The target is a lipocalin-like domain-containing protein from Myxococcia.

Target sequence: MPMRRFSWLCALSLLGLLGTACGDPCGDPEDRLVPLSELPCNMTNAEGVWESHPFPPLVTEACNWLEFRGCSTYEIEHPLGRIPSDIIGYISFEQDGRLSTLGSGNSFVIEEAGDSTVIIRNTQNQLFYLRLVLQ

Starting nanobody, numbered sequentially along the chain: EVQLVESGGGLVQAGGSLRLFCAASGFSLAGYPMAWLRQAPGKRREWVALISSSGYTKYAKSVKDRFTISRDNAKNTVSLQMNSLKPEDTAIYFCAKAKYFFSDDYDSWGQGTQVTVSS

Folding the sequences together gives this model.
């Protein structure tokens, strides 16, 4: 059954799945669900802005940023009860979120936004740690 | 109150087509993933098709390329176009409001509509 996914193998073949998908390093991304129970430090401020993790980072492993594995698609629960008007992702190589930067199209794509979840895909073959800010 | 009402079921010959409709009331389906499930006699209810709030779709392997789920947010409806029907597709079909797109977890569903495919 052919999928809308591309092979990770960068080999040319006219007869097989040794395809030439060299421009897509993420052939078959994994799907992952993150319910709110897996975001124990999530918070909503008085202006109605939701944060998956606090900032500045807390010095506790309980608030480590979300493992955002390479070539994986994450459905992440949020409590807004409405479609977010703004979706901002911060990425870090550090699990506590130090040295973070704003994520962009080279890092991830926002696939979906709903009243209770967002779907976001890591477009790199690289592990990041993710913090979301939704409004 | 959340209500989902399925329609469009019936008796059809193998190889034929049928279109199911689901009307939602008591909520706007625009913000939620929606699903079609089915339950054949003596079997567990299984998902058939999912559609995200923005229109991204997923299908069970047994129906892929034969069934098409679609949504009309303005009319607050979801539909399922079923082509190339087989006797194995005989079941009660349910429309459901999903909690998550990536999980088999549903908040509510309707009463169902019977589809019978004769050989």
């Amino acid at each position: 059954m052919p999928m809308r996914r591309f092979s990770w193998l960068c080999a040319l073949s006219l007869l097989g799945l040794l395809g030439t998908a060299c421009g897509d390093p993420c052939g078959d991304p994994e799907d992952r669900l993150v319910p709110l129970s897996e975001l124990p430090c999530n918070m909503t401020n008085a202006e109605g802005v939701w944060e998956s993790h606090p900032f500045p980072p807390l010095v506790t492993e309980a608030c480590n940023w979300l493992e955002f594995r390479g070539c994986s698609t994450y459905e992440i629960e949020h409590p807004l009860g409405r479609i977010p008007s703004d979706i901002i992702g911060y990425i870090s190589f550090e699990q506590d979120g130090r040295l973070s930067t704003l994520g962009s199209g080279n890092s991830f794509v926002i696939e979906e936004a709903g009243d209770s979840t967002v779907i976001i895909r890591n477009t790199q073959n690289q592990l990041f740690y993710l913090r979301l800010v939704l409004q | 109150e959340v209500q989902l009402v399925e329609s469009g079921g019936g008796l059809v010959q193998a190889g034929g087509s049928l279109r199911l409709f689901c009307a939602a009331s008591g909520f706007s389906l625009a913000g939620y993933p929606m699903a079609w499930l089915r339950q054949a006699p003596g079997k567990r209810r299984e998902w058939v098709a999912l559609i995200s709030s923005s229109g991204y779709t997923k299908y069970a392997k047994s129906v892929k390329d034969r069934f098409t789920i679609s949504r009309d947010n303005a009319k607050n409806t979801v539909s399922l176009q079923m082509n190339s029907l087989k006797p194995e597709d005989t079941a009660i079909y349910f429309c459901a409001k999903a909690k998550y797109f990536f999980s088999d977890d549903y908040d509510s569903w309707g009463q169902g509509t019977q589809v019978t495919v004769s050989s």

Every structure and every effect on binding described here is a computed prediction, not a measurement.

Per the model, the first trial, K58N+F102I, probably impairs recognition of the target. In the starting nanobody, Phe102 of CDR3 rests against target Asp31, Thr73, Glu75 and Ile119, and its backbone hydrogen-bonds to Glu75. Lys58 of CDR2 has no steady partner. Isoleucine branches close to the backbone and may fit poorly at position 102, but the variant cannot be placed reliably, so neither change can be singled out. The starting design remains the parent sequence.

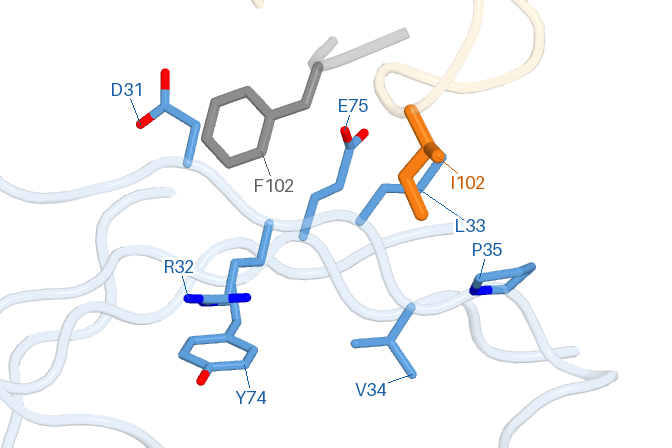
F102I is laid onto the earlier pose near target Asp31, Leu33 and Glu75, with the old side chain gray, the new one orange and target residues blue. Throughout, dashed lines are the polar contacts of just the one model drawn; a bond that most other predictions lack is treated as absent in the text.

The G31D+S52I+Y100H variant shows poorer predicted binding, and its position on the target is uncertain. In the parent sequence, Gly31 of CDR1 forms a backbone-to-backbone hydrogen bond with target Asp115, and Ser52 of CDR2 hydrogen-bonds to target Glu112. Tyr100 of CDR3 lies across target Leu33, Glu75, Glu77 and Thr117, hydrogen-bonding to Glu77. Aspartate brings like charges together, isoleucine lacks serine's hydroxyl, and histidine has less reach than tyrosine. Any of these could contribute.

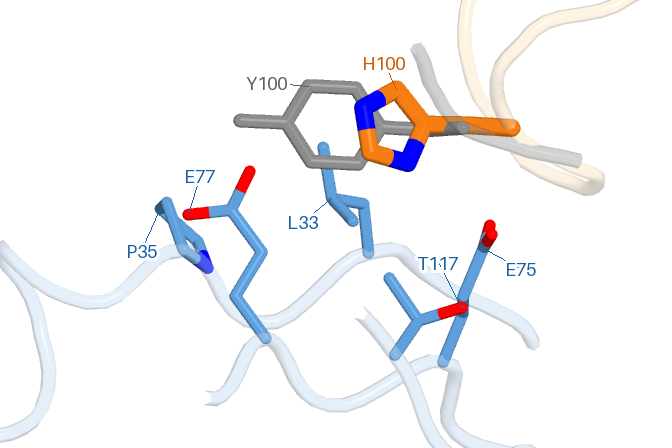
Y100H is shown with target Leu33, Glu75, Glu77 and Thr117.

In the S53E+F102L variant, modelled recognition is poorer, and no dependable binding arrangement emerges. Ser53 of CDR2 hydrogen-bonds to target Glu112 in the parent sequence, so a glutamate here would plausibly be repelled. Leucine keeps binder position 102 hydrophobic while removing its ring, and this trial cannot separate that effect from the added charge.

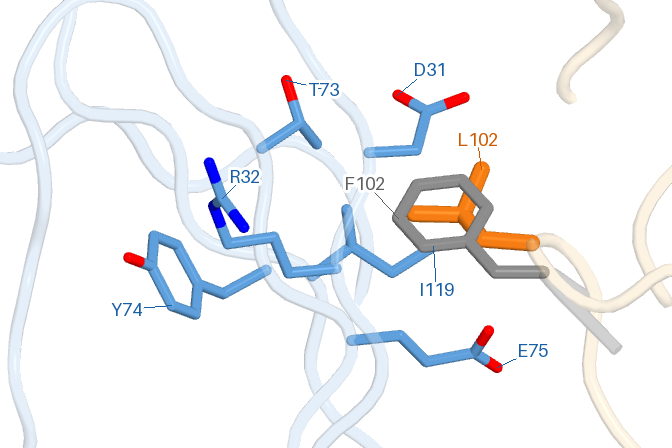
F102L is shown with target Asp31, Thr73, Glu75 and Ile119.

The pair S52R+Y100L seems, in the prediction, to hurt binding. Arginine complements target Glu112 in charge, but may be too long for the space where binder Ser52 meets it. Leucine at binder position 100 gives up both the broad ring and the hydroxyl suited to target Glu77. These remain inferences, because the model cannot settle on a placement.

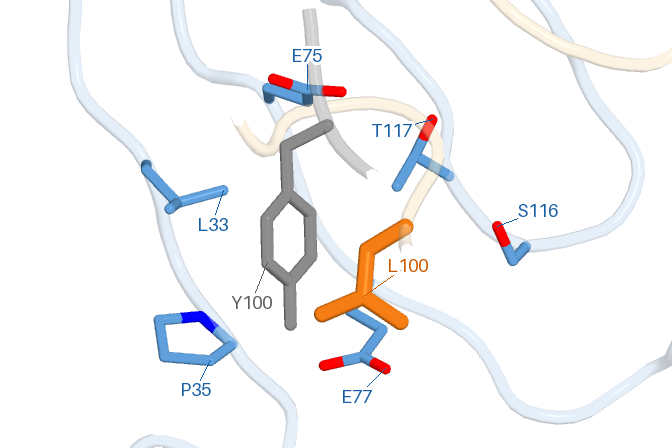
Y100L is overlaid on the earlier pose beside target Leu33, Glu75, Glu77 and Thr117.

Y56L+F102L, compared with the parent sequence, is predicted to enhance affinity greatly. Tyr56 of CDR2 only grazes target Glu112, whereas Leu56 settles against target Glu111 and Ile119. In CDR3, Leu102 keeps the contacts with target Asp31, Thr73 and Glu75, including the backbone hydrogen bond, and exchanges Ile119 for Arg32. Binder Gly31 and Tyr32 lose their contacts with target Asp115.

The leucines may fit the target's strand surface better than the rings do, with Leu56 supplying a hydrophobic partner for Ile119, although neither is tested alone. Both changes are carried into the new parent sequence.

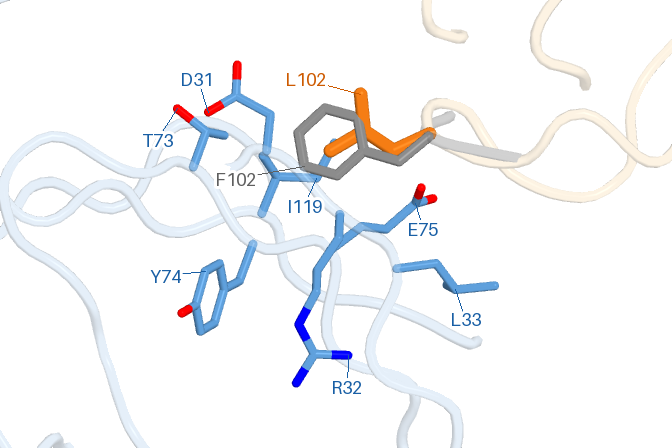
F102L is shown among target Asp31, Arg32, Thr73, Glu75 and Ile119.

The binder carrying K58Q+Y100W+L102F underperforms the parent sequence in predicted binding. In that parent, Lys58 forms a salt bridge with target Asp31, which Gln58 loses. Trp100 extends to target Val34 and Pro35 but forfeits the hydrogen bond to Glu77, while Phe102 trades target Arg32 for Leu33 and Ile119.

Elsewhere, CDR1 regains target Asp115 and binder Ser53 bonds to the backbone of target Ala113, but binder Ser54 and Leu56 lose their packing. The new contacts apparently do not make up for those lost, and the changes are dropped.

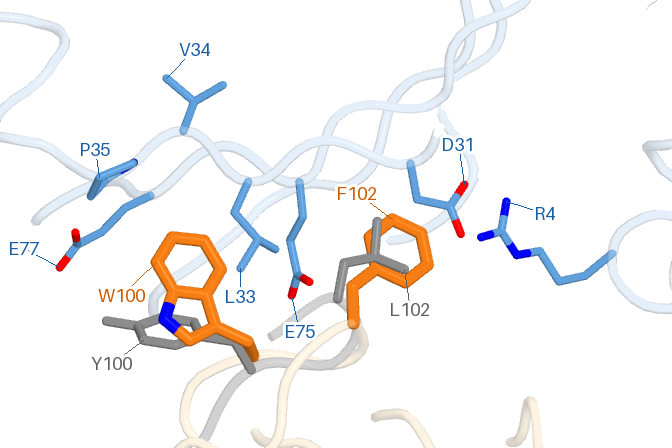
Y100W+L102F is shown with target Asp31, Leu33, Val34, Pro35, Glu75 and Glu77.

According to the model, S53H+S54H+L56N probably impairs recognition severely, leaving no credible placement. Binder Ser53 and Ser54 both hydrogen-bond to target Glu112, and Ser54 also sits snugly against it. Two imidazole rings may crowd this turn of CDR2, while a polar asparagine is an unlikely substitute for Leu56 against target Ile119.

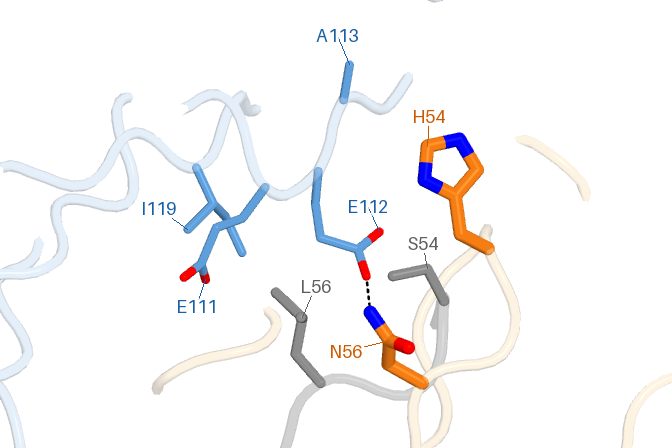
S54H+L56N is shown with target Glu111, Glu112, Ala113 and Ile119.

The S53Y+L102V+S103Y variant shows far poorer computed binding. Large rings replace binder Ser53, a partner of target Glu112, and Ser103 of CDR3, which merely brushes target Leu33. Valine is shorter than Leu102 and may fail to span the patch formed by target Asp31, Arg32, Thr73 and Glu75. The modelled complex is too uncertain to distinguish crowding from lost packing.

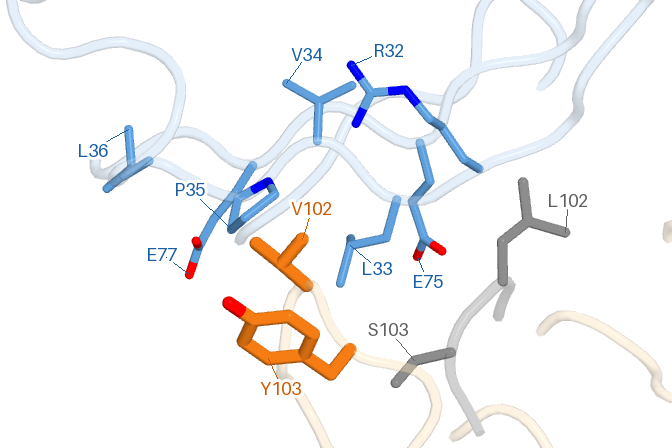
L102V+S103Y is laid onto the earlier pose near target Arg32, Leu33 and Glu75.

With S54K+L56F, recognition is expected to be much poorer, and the new contacts cannot be assigned. Lysine might seem well matched to target Glu111 and Glu112, but it replaces the compact Ser54 that hydrogen-bonds to the latter. Phenylalanine puts a ring back where binder Leu56 meets target Glu111 and Ile119. Shape may matter more than charge in this part of CDR2.

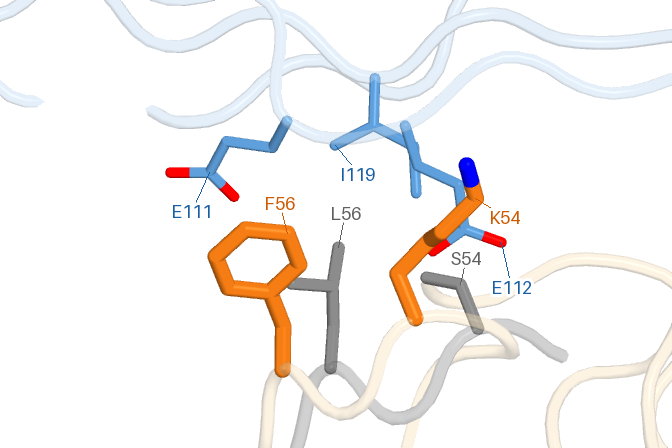
S54K+L56F is shown with target Glu111, Glu112 and Ile119.

The computed verdict on S54N+Y100K+L102K is that it seems to hurt binding badly. Asparagine alters the hydrogen-bonding geometry offered to target Glu112, and lysines replace the two CDR3 side chains that pack around target Glu75. No trustworthy arrangement results, which suggests that adding positive charge near an acidic surface does not compensate for disturbing its close contacts.

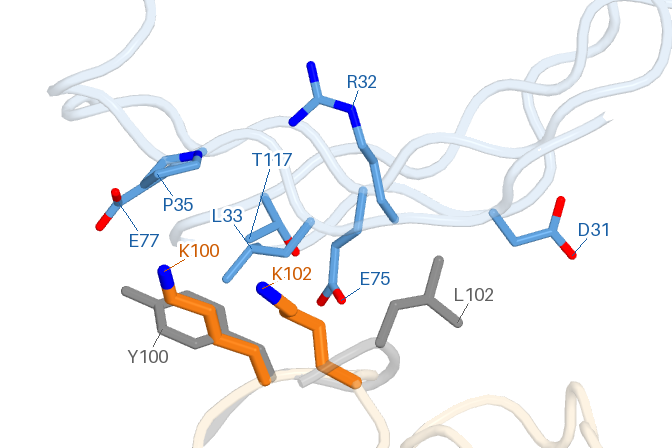
Y100K+L102K is overlaid on the earlier pose with target Asp31, Leu33, Glu75 and Glu77.

Relative to the parent sequence, S54H+L102N is predicted to reduce affinity sharply, and the binder's orientation is unresolved. Histidine removes the small hydroxyl facing target Glu112. Asparagine is close to leucine in size, but its amide is costly to remove from water and may be ill suited to packing against target Arg32 and Thr73. Either change could account for the decline.

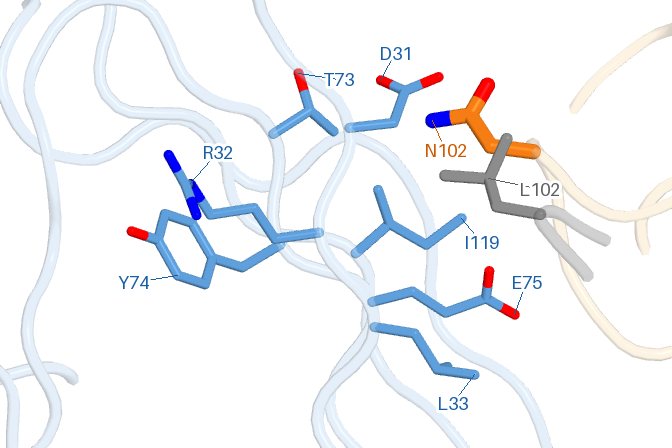
L102N is shown with target Asp31, Arg32, Thr73 and Glu75.

A binder bearing S52F+S54H falls far short of the parent sequence in modelled binding. Both changes replace CDR2 serines that hydrogen-bond to target Glu112. Phenylalanine has no side-chain donor, and histidine needs more room than serine. Although the variant's contacts are unknown, the result suggests that at least one of these small hydroxyl residues is important.

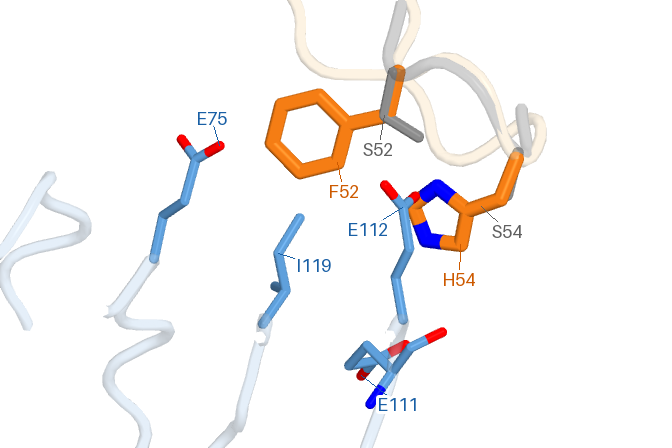
S52F+S54H is laid onto the earlier pose beside target Glu111, Glu112 and Ile119.

Per the model, K58H+Y100R+F101E probably weakens recognition greatly, and no well-defined complex is found. Histidine, mostly uncharged, is unlikely to sustain the salt bridge to target Asp31, and arginine lacks the ring that binder Tyr100 lays against target Leu33 and Thr117. Phe101 of CDR3 touches target Ile119 and bonds through its backbone to Glu75, so glutamate there would trade hydrophobic contact for possible repulsion.

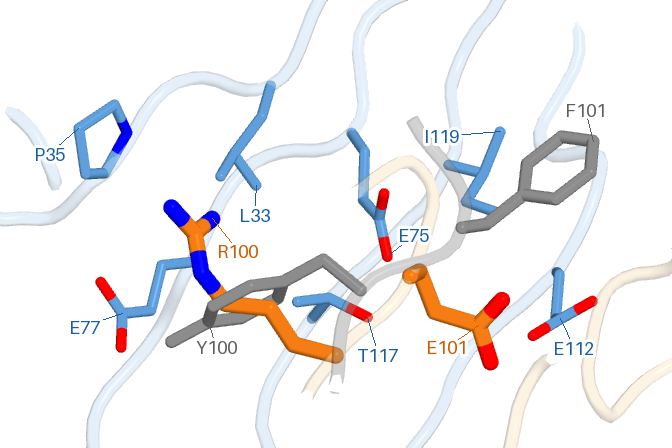
Y100R+F101E is overlaid on the earlier pose near target Leu33, Glu75, Glu77 and Ile119.

The A30S+S53K+L56I variant shows better predicted binding and becomes the parent sequence. Position 30 of CDR1 has no steady contact before or after. Lys53 gives up serine's hydrogen bond and only skims target Glu112, Gly114 and Asp115. Ile56 retains leucine's partners, target Glu111 and Ile119, and binder Lys58 now also packs against target Asp31. The contacts do not clearly explain the gain, though general attraction between Lys53 and nearby acids, or a closer fit of Ile56, may contribute.

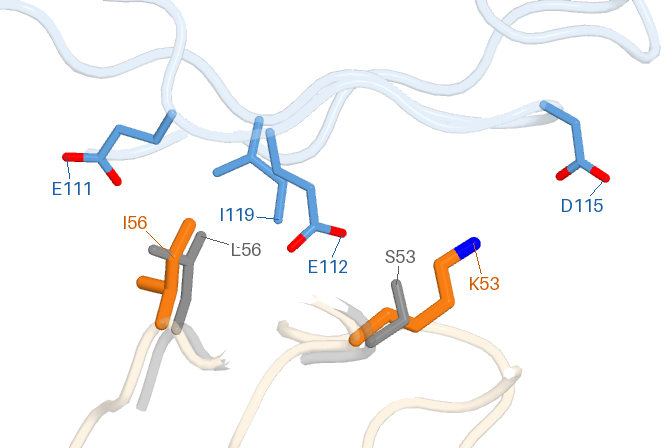
S53K+L56I is shown with target Glu111, Glu112, Asp115 and Ile119.

In the S52A+L102D+S103T variant, predicted recognition is far poorer, with no reliable placement. Alanine removes the binder hydroxyl that bonds to target Glu112, and threonine adds bulk at a glancing contact with target Leu33. Aspartate would put a negative charge near target Asp31 and Glu75, where Leu102 packs. Repulsion and the missing hydrogen bond are both plausible causes, and the parent sequence stands.

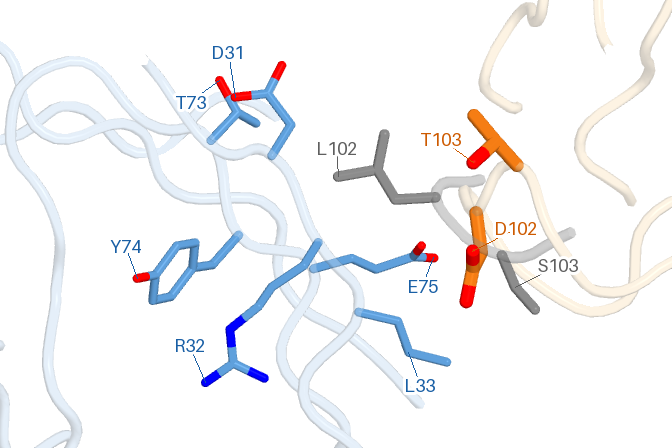
L102D+S103T is laid onto the earlier pose with target Asp31, Arg32, Leu33 and Glu75.

The best design of the series carries A30S+S53K+Y56I+F102L relative to the start. Its predicted binding is far better, and its interface is modelled with moderate confidence.

Final sequence: EVQLVESGGGLVQAGGSLRLFCAASGFSLSGYPMAWLRQAPGKRREWVALISKSGITKYAKSVKDRFTISRDNAKNTVSLQMNSLKPEDTAIYFCAKAKYFLSDDYDSWGQGTQVTVSS

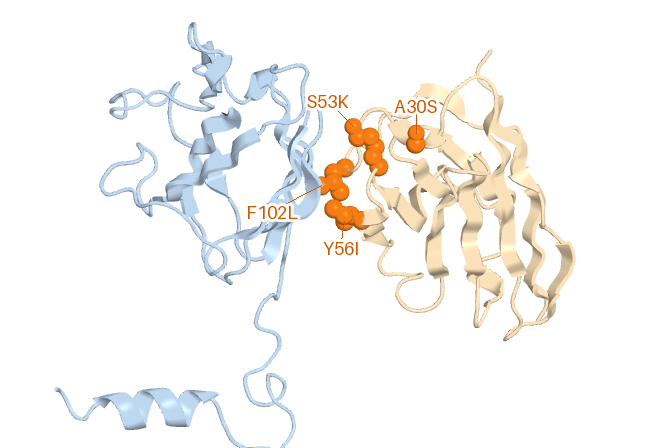
The final complex is shown with the target pale blue, the binder pale orange and the side chains that differ from the start as orange spheres.

The predictions favor a binder that meets this largely acidic surface with CDR2 and CDR3, while steady CDR1 contacts appear dispensable. In CDR2, they favor small hydroxyl residues at positions 52 and 54 to bond with target Glu112, leucine or isoleucine at 56 against target Glu111 and Ile119, and lysine at 58 to pair with target Asp31. Position 53 lies at the edge of the interface and accepts lysine.

In CDR3, they favor tyrosine at 100, which combines broad packing with a hydrogen bond to target Glu77. Phenylalanine at 101 and leucine at 102 supply hydrophobic surface while their backbones bond to target Glu75.

Because the changes come in groups, the cautions are inferences. The better-ranked binders avoid bulky residues at 52 and 54, rings at 56, acidic residues facing the target's carboxylates, and polar or charged side chains at 102. Added positive charge appears acceptable at the rim, but is disfavored where it displaces a closely fitted serine or a hydrophobic contact.